Scientist: The target is a ComEA family DNA-binding protein from Motilimonas: MKLRTFIAASLFAVTSMSQVALAADTATDTGATQEITAVSQQVININTATEGELTKIKGVGEKKSKAIIAYRKEIGQFKNVDQLLEVDGIGQSILDNNKDLLAVK
The starting antibody Fv is: VH: QVQLVQSGAEVKKPGSSVKVSCKTSGGSFDLYAINWVRQAPGQGPEWMGRVAPIDGSTNYAQKFQGRITITADKSTSTAYMELSSLTSEDTAIYYCARSVLFVKSRAFHYWGQGTLVTVSS VL: QSVLTQPPSASGTPGQRVTISCSGSSSNIGSGYVNWYQHLPGTAPKLLMSSNNIRASGVPARFSGSKSGTSASLAISGLRSEDEADYYCASADSSLSEVVFGGGTKLTVL

Modelled complex:
Amino acid sequence: MKLRTFIAASLFAVTSMSQVALAADTATDTGATQEITAVSQQVININTATEGELTKIKGVGEKKSKAIIAYRKEIGQFKNVDQLLEVDGIGQSILDNNKDLLAVK
Amino acid sequence: QVQLVQSGAEVKKPGSSVKVSCKTSGGSFDLYAINWVRQAPGQGPEWMGRVAPIDGSTNYAQKFQGRITITADKSTSTAYMELSSLTSEDTAIYYCARSVLFVKSRAFHYWGQGTLVTVSS
Amino acid sequence: QSVLTQPPSASGTPGQRVTISCSGSSSNIGSGYVNWYQHLPGTAPKLLMSSNNIRASGVPARFSGSKSGTSASLAISGLRSEDEADYYCASADSSLSEVVFGGGTKLTVL
Repeated sequence: MKLRTFIAASLFAVTSMSQVALAADTATDTGATQEITAVSQQVININTATEGELTKIKGVGEKKSKAIIAYRKEIGQFKNVDQLLEVDGIGQSILDNNKDLLAVK
Repeated sequence: QVQLVQSGAEVKKPGSSVKVSCKTSGGSFDLYAINWVRQAPGQGPEWMGRVAPIDGSTNYAQKFQGRITITADKSTSTAYMELSSLTSEDTAIYYCARSVLFVKSRAFHYWGQGTLVTVSS
Repeated sequence: QSVLTQPPSASGTPGQRVTISCSGSSSNIGSGYVNWYQHLPGTAPKLLMSSNNIRASGVPARFSGSKSGTSASLAISGLRSEDEADYYCASADSSLSEVVFGGGTKLTVL
């Protein structure tokens, strides 16, 4: 997942190499560069994501992103991704279409 | 820390009005709804209405429609509830409570300390 | 008359499990979420459970909630003397514009 505080994002530079091999390249030898970008479908941690990062969720725009942030602050943190269903306009289809993208950790 | 601080207790005569204030601190005022709930002696809580400070929109319980006005002042982070045509049945503790706008549960995570309104008859 | 129906009282002994019911209709509990509040005399109500079964921050895991059809339930396991309080259920109505409460349950710890 993409973590999105400036500090967390800048420090994440492939330290997530526990997923290891995570960059991409283009030439006839694409292994190394694709590793860097291949895990690029970064998972969004809804407990740390910025408003801007939350708008990358398909079906979630600026209004819903602000609602998610406000709800997160009110409850402290999400315990699971399904809690997004409590936000007006976020239904099961949005959650299903984005489940591989979303996490709470 | 989020706090909701209400104005002090009031004693009112039948037929008059009361206006209770609720000042919030800690966080953005306009991302939340300010709700008003009262509880009369020996009874359960009763939701009266709410205001969304972002645009001033309100919802009132049908029972209070026509007697209640709820407003918000974003510049002071304060909501107000005014109840008119008071009777002894309006004697209660009046609470303000915050909910997150656009969240389906309508749960009240933070409450004011309560304001006792006594209507003497 | 409260819109949601709760038993007026409940009791249990320390260490036991107690369950408090909340009965509504299709126009509130059946179509929406149930929240639970604890109310100690002289204080403001405190949120225990939101959205049927989500414990509020700082609420011990021995509190749990559930909803089935038009009814909801709050369960308290490992009952303690400090749990003696009034408990209220609440729900938004089907329009999501109003909130309704139960009449409350006074819990006594024997």
How does it sit?

Colleague: Mostly through its third heavy-chain loop. Numbering is sequential along each chain; H: and L: mark the antibody's chains, and unprefixed residues are the target's. H:Val100 rests against helical Ala70, Tyr71 and Glu74, H:Arg98 forms a salt bridge with Glu74, and H:Phe102 and H:Lys104 hydrogen-bond to the backbone between Leu85 and Ile90. All structures and binding changes here are computed, not measured.

Scientist: What about H: tyrosine 32 to arginine with H: lysine 104 to tyrosine?

Colleague: H:Tyr32 touches Glu74, and H:Lys104 bonds to the backbone of Leu85, Glu86 and Ile90. Predicted binding is far weaker, with no reliable pose. Tyrosine probably cannot mimic lysine's reach to backbone oxygens, though either replacement could be responsible.

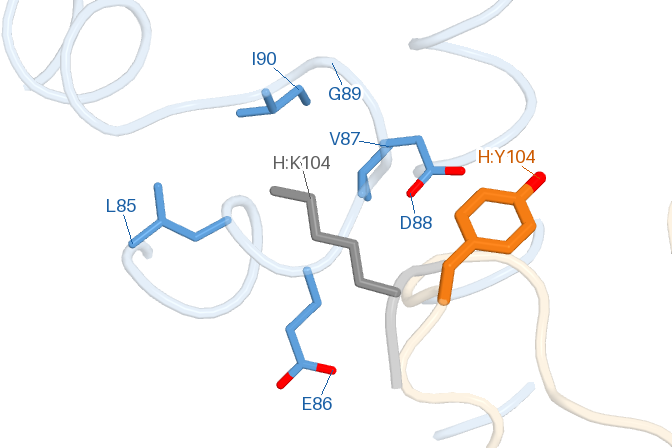
H: lysine 104 to tyrosine, overlaid on the parent's pose beside Leu85 to Ile90, with old side chain gray, new orange and target blue. In every panel, a dashed line is a polar contact in that particular model; the discussion ignores those that don't recur across predictions.

Scientist: And H: leucine 31 to tyrosine with L: serine 57 to leucine?

Colleague: H:Leu31 contacts Ala70, while L:Ser57 grazes Ile75. Predicted binding is essentially unchanged, so the parent stays. H:Tyr31 meets Lys66 and H:Tyr32 picks up Ala70, but L:Leu57 remains peripheral.

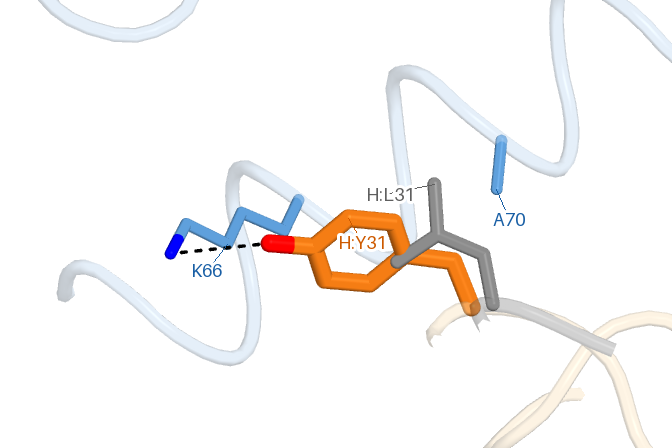
H: leucine 31 to tyrosine, near Lys66 and Ala70.

Scientist: Suppose H: leucine 31 to tyrosine comes with H: histidine 109 to tyrosine?

Colleague: H:His109 lies against Glu74 and Ile75. This variant outperforms in silico and becomes the parent. H:Tyr31 again meets Lys66, H:Tyr109 keeps histidine's partners, and H:Phe102 adds Ala67. The previous variant also had H:Tyr31, which points toward H:Tyr109, whose larger ring may cover Ile75 better.

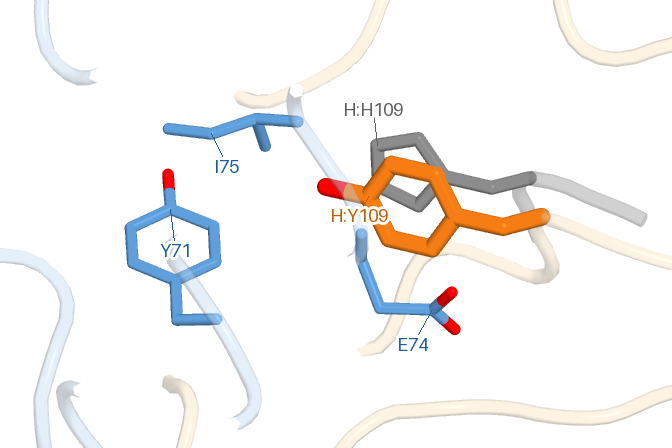
H: histidine 109 to tyrosine, near Tyr71, Glu74 and Ile75.

Scientist: How about H: tyrosine 31 to valine, H: tyrosine 32 to phenylalanine, H: serine 105 to lysine and L: tyrosine 33 to serine?

Colleague: The heavy-chain tyrosines cover Lys66, Ala70 and Glu74; L:Tyr33 contacts Glu86, which H:Ser105 only brushes. The predicted loss is large, and no dependable pose emerges. Altering three contacting tyrosines may remove too much support.

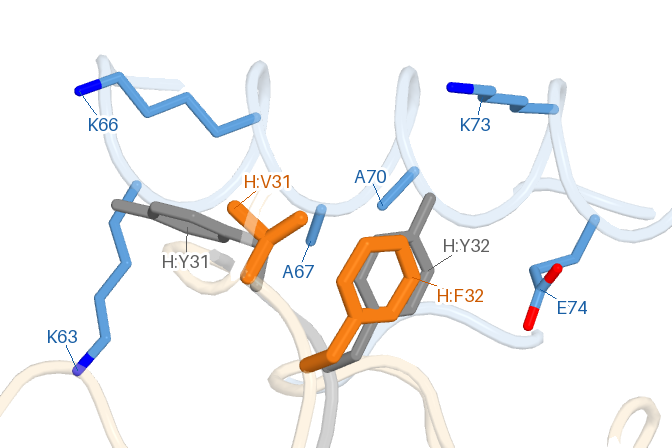
H: tyrosine 31 to valine and H: tyrosine 32 to phenylalanine, overlaid on the parent's pose near Lys66, Ala70 and Glu74.

Scientist: Take H: serine 28 to alanine, H: tyrosine 31 to arginine, H: tyrosine 32 to serine and H: leucine 101 to lysine.

Colleague: Besides those tyrosine contacts, H:Ser28 skims Lys73 and H:Leu101 skims Ala67. The set is expected to hurt. None of the new residues holds a steady contact, the pose moves, and H:Val100 leaves Ala70 and Tyr71. The rings probably help seat the antibody on this helix.

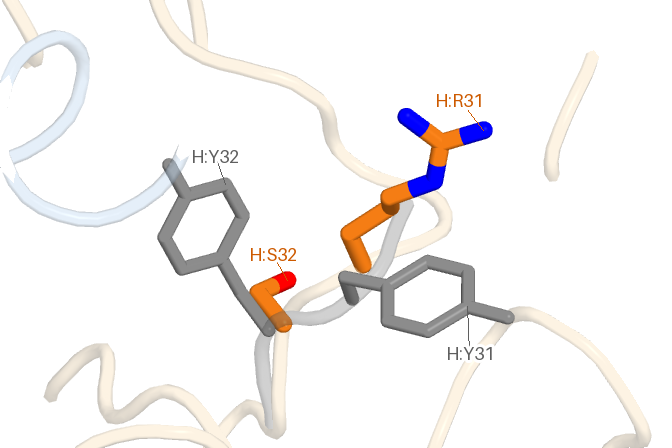
H: tyrosine 31 to arginine and H: tyrosine 32 to serine, with the parent overlaid on the variant's pose.

Scientist: What of H: tyrosine 31 to histidine with H: valine 100 to phenylalanine?

Colleague: H:Tyr31 touches Lys66, and H:Val100 nestles among Ala70, Tyr71 and Glu74. Predicted binding is sharply reduced, leaving no trustworthy pose. Phenylalanine may overfill valine's space, though its effect isn't isolated.

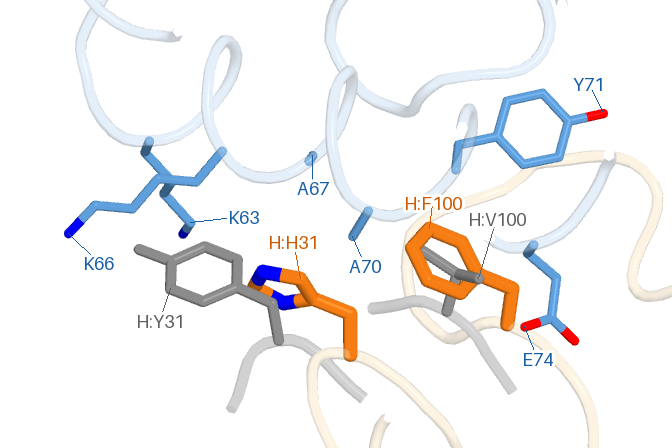
H: valine 100 to phenylalanine and H: tyrosine 31 to histidine, near Lys66, Ala70, Tyr71 and Glu74.

Scientist: And H: serine 28 to threonine, H: isoleucine 54 to asparagine, H: leucine 101 to isoleucine and H: phenylalanine 102 to glycine?

Colleague: H:Phe102 contacts Lys63, Ala67 and Asp88; the others touch little or nothing. Predicted binding is stronger, making this the parent. H:Gly102 keeps only the backbone bond to Asp88, while H:Tyr31 gains Ala70 and a hydrogen bond to Glu51. Shedding the ring may let the loops settle, but no single replacement can claim the credit.

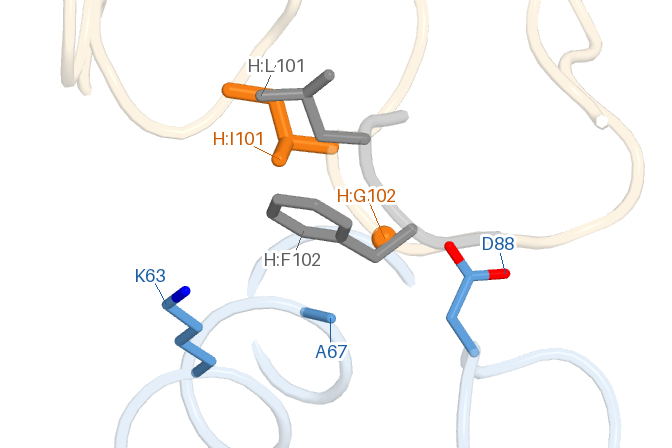
H: phenylalanine 102 to glycine and H: leucine 101 to isoleucine, near Lys63, Ala67 and Asp88.

Scientist: Consider H: tyrosine 31 to leucine, H: isoleucine 101 to leucine, H: arginine 106 to glutamine and H: tyrosine 109 to histidine.

Colleague: H:Tyr31 bonds to Glu51, H:Ile101 grazes Ala67, H:Arg106 forms a salt bridge with Asp88, and H:Tyr109 covers Glu74 and Ile75. This variant underperforms in silico. H:Leu31 retains only Ala70 and neutral H:Gln106 loses Asp88, so forfeiting two bonds to acidic residues plausibly contributes.

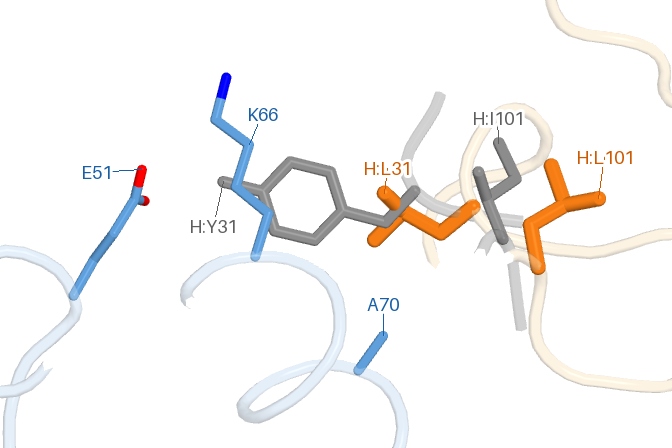
H: tyrosine 31 to leucine and H: isoleucine 101 to leucine, with Glu51, Lys66 and Ala70.

Scientist: What about H: tyrosine 32 to tryptophan with H: glycine 102 to proline?

Colleague: H:Tyr32 rests on Ala70 and Glu74, and H:Gly102 bonds to Asp88's backbone. A large loss is predicted. Those contacts survive and others appear, but H:Tyr31 loses its Glu51 bond. Extra bulk or stiffness may be at fault; the contacts alone don't explain so steep a drop.

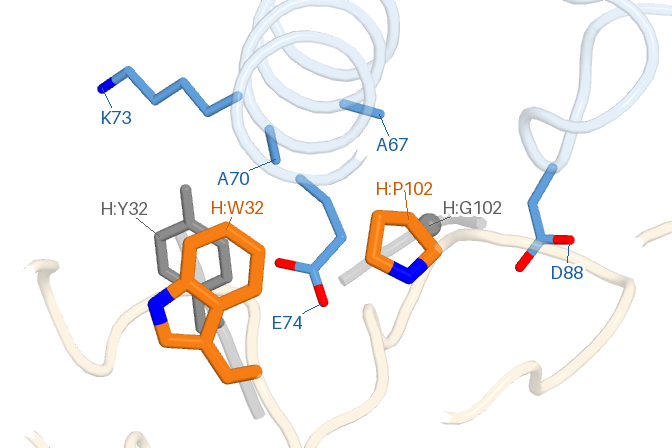
H: glycine 102 to proline and H: tyrosine 32 to tryptophan, near Ala67, Ala70, Glu74 and Asp88.

Scientist: And H: tyrosine 32 to valine with H: valine 100 to isoleucine?

Colleague: Both contact Ala70 and Glu74, and H:Val100 also meets Tyr71. Predicted binding is much weaker. The pose shifts, H:Val32 has no lasting contact, H:Ile100 misses Tyr71, and the Glu51 bond goes. Valine seems too short at H:32, and H:100 may have little spare room.

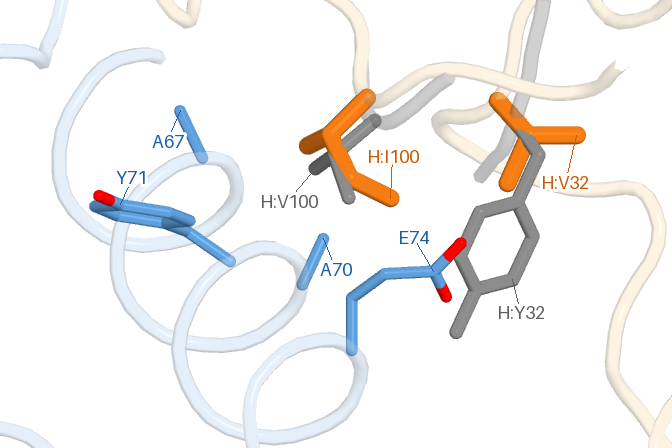
H: valine 100 to isoleucine and H: tyrosine 32 to valine near Ala70, Tyr71 and Glu74, with the parent overlaid on the variant's pose.

Scientist: Pair H: tyrosine 32 to valine with H: valine 103 to histidine instead.

Colleague: H:Val103 sits against Tyr71 and Glu86. The pair is expected to hurt badly. H:His103 adds a hydrogen bond to Glu86, but H:Val32 scarcely reaches Glu74, the pose moves and the Glu51 bond breaks. Suspicion falls on the replacement shared with the previous variant.

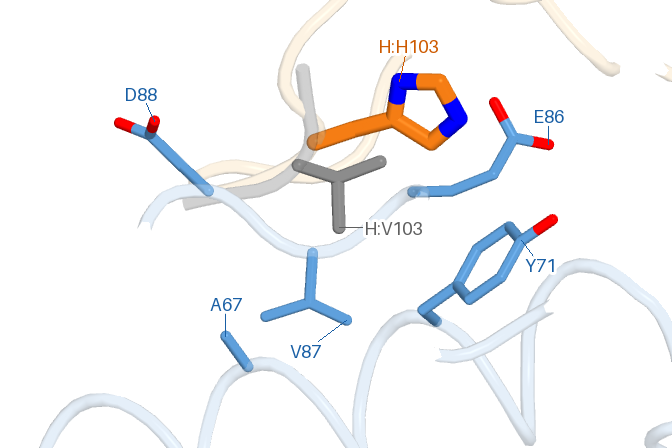
H: valine 103 to histidine, near Tyr71 and Glu86.

Scientist: How about H: tyrosine 109 to isoleucine with L: serine 51 to tyrosine?

Colleague: H:Tyr109 covers Glu74 and Ile75, and L:Ser51 hydrogen-bonds to Glu86. The variant falls far behind in silico. H:Ile109 keeps its partners, while L:Tyr51 trades its bond for contact with Leu85 and Glu86. Its bulk may drive the accompanying pose shift, which brings new hydrogen bonds but costs the one to Glu51.

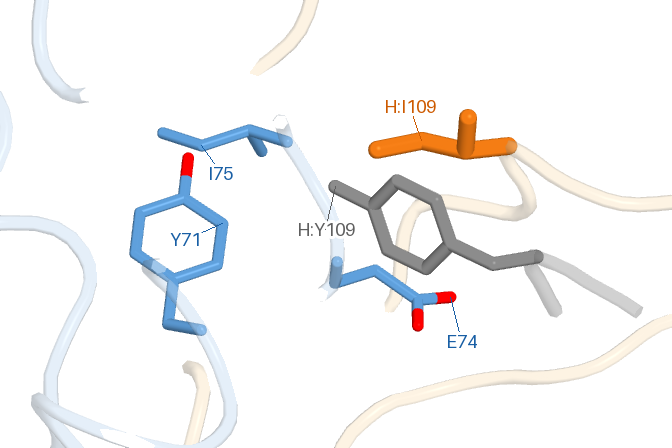
H: tyrosine 109 to isoleucine, near Tyr71, Glu74 and Ile75.

Scientist: Take H: tyrosine 31 to threonine, H: glycine 102 to arginine, H: serine 105 to threonine and L: tyrosine 33 to arginine.

Colleague: H:Tyr31 spans Glu51, Lys66 and Ala70, H:Gly102 bonds to Asp88, and the other two brush Glu86. Predicted binding is reduced. L:Arg33 gains a salt bridge to Glu86 and H:Arg102 reaches like-charged Lys63, while H:Thr31 merely grazes Ala70. The new bridge apparently cannot offset the other changes.

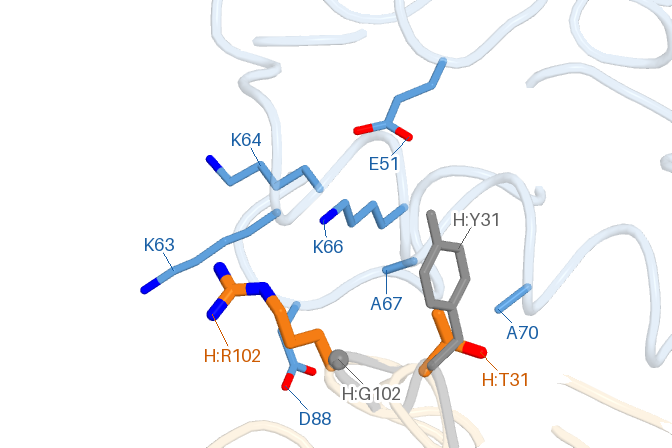
H: glycine 102 to arginine and H: tyrosine 31 to threonine, with Glu51, Lys63, Ala70 and Asp88.

Scientist: What of H: valine 103 to asparagine with H: tyrosine 110 to histidine?

Colleague: H:Val103 contacts Tyr71 and Glu86, and H:Tyr110 leans on Glu74. The result is a large predicted loss. H:Asn103 bonds to Glu86's backbone and H:His110 to Glu74, yet the Glu51 bond disappears. Tyr71 may prefer a nonpolar neighbour.

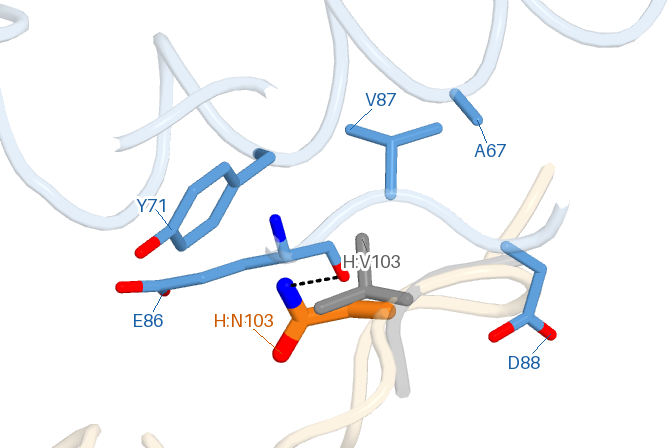
H: valine 103 to asparagine, near Tyr71 and Glu86.

Scientist: And H: tyrosine 110 to tryptophan with L: asparagine 52 to glycine?

Colleague: H:Tyr110 leans on Glu74, while L:Asn52 has no stable contact. Predicted binding is improved, and both are kept. H:Trp110 hydrogen-bonds to Glu74; L:Gly52 stays clear of the target. Tryptophan's broad ring and donor nitrogen are the likelier cause, although H:His110 shows that such a bond guarantees nothing.

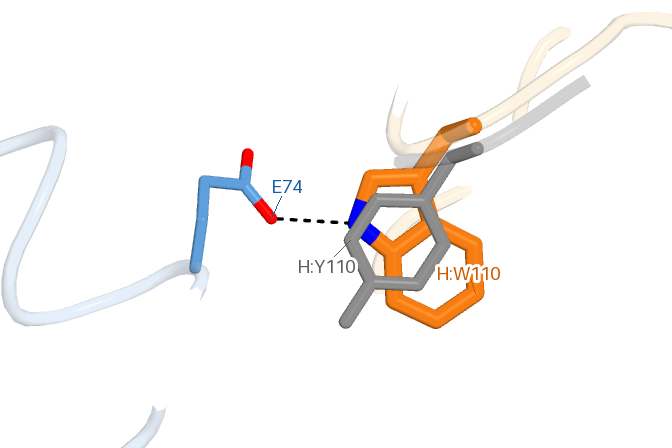
H: tyrosine 110 to tryptophan, beside Glu74.

Scientist: Which design is best overall?

Colleague: That one, with a confidently modelled interface and far stronger predicted binding than the start: VH: QVQLVQSGAEVKKPGSSVKVSCKTSGGTFDYYAINWVRQAPGQGPEWMGRVAPNDGSTNYAQKFQGRITITADKSTSTAYMELSSLTSEDTAIYYCARSVIGVKSRAFYWWGQGTLVTVSS VL: QSVLTQPPSASGTPGQRVTISCSGSSSNIGSGYVNWYQHLPGTAPKLLMSSGNIRASGVPARFSGSKSGTSASLAISGLRSEDEADYYCASADSSLSEVVFGGGTKLTVL

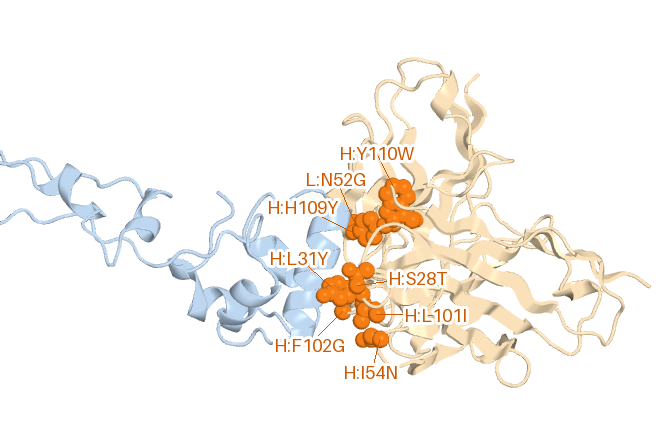
The final complex, with target pale blue, antibody pale orange and side chains differing from the start as orange spheres.

Scientist: So what does this target want?

Colleague: The predictions favor aromatics along the Lys66 to Ile75 helix: H:Tyr31, which also reaches Glu51, H:Tyr32, H:Tyr109 and H:Trp110. Small, nonpolar H:Val100 and H:Val103 suit Tyr71. Positive H:Arg98 and H:Arg106 pair with Glu74 and Asp88, and small, polar L:Ser51 bonds to Glu86. H:Gly102 and H:Lys104 hold the backbone from Leu85 to Ile90.

They disfavor replacing either tyrosine at H:31 and H:32, enlarging H:100 or L:51, making H:103 polar, or adding bonds at the expense of the pose and its Glu51 contact. Because the replacements come in groups, each preference remains an inference.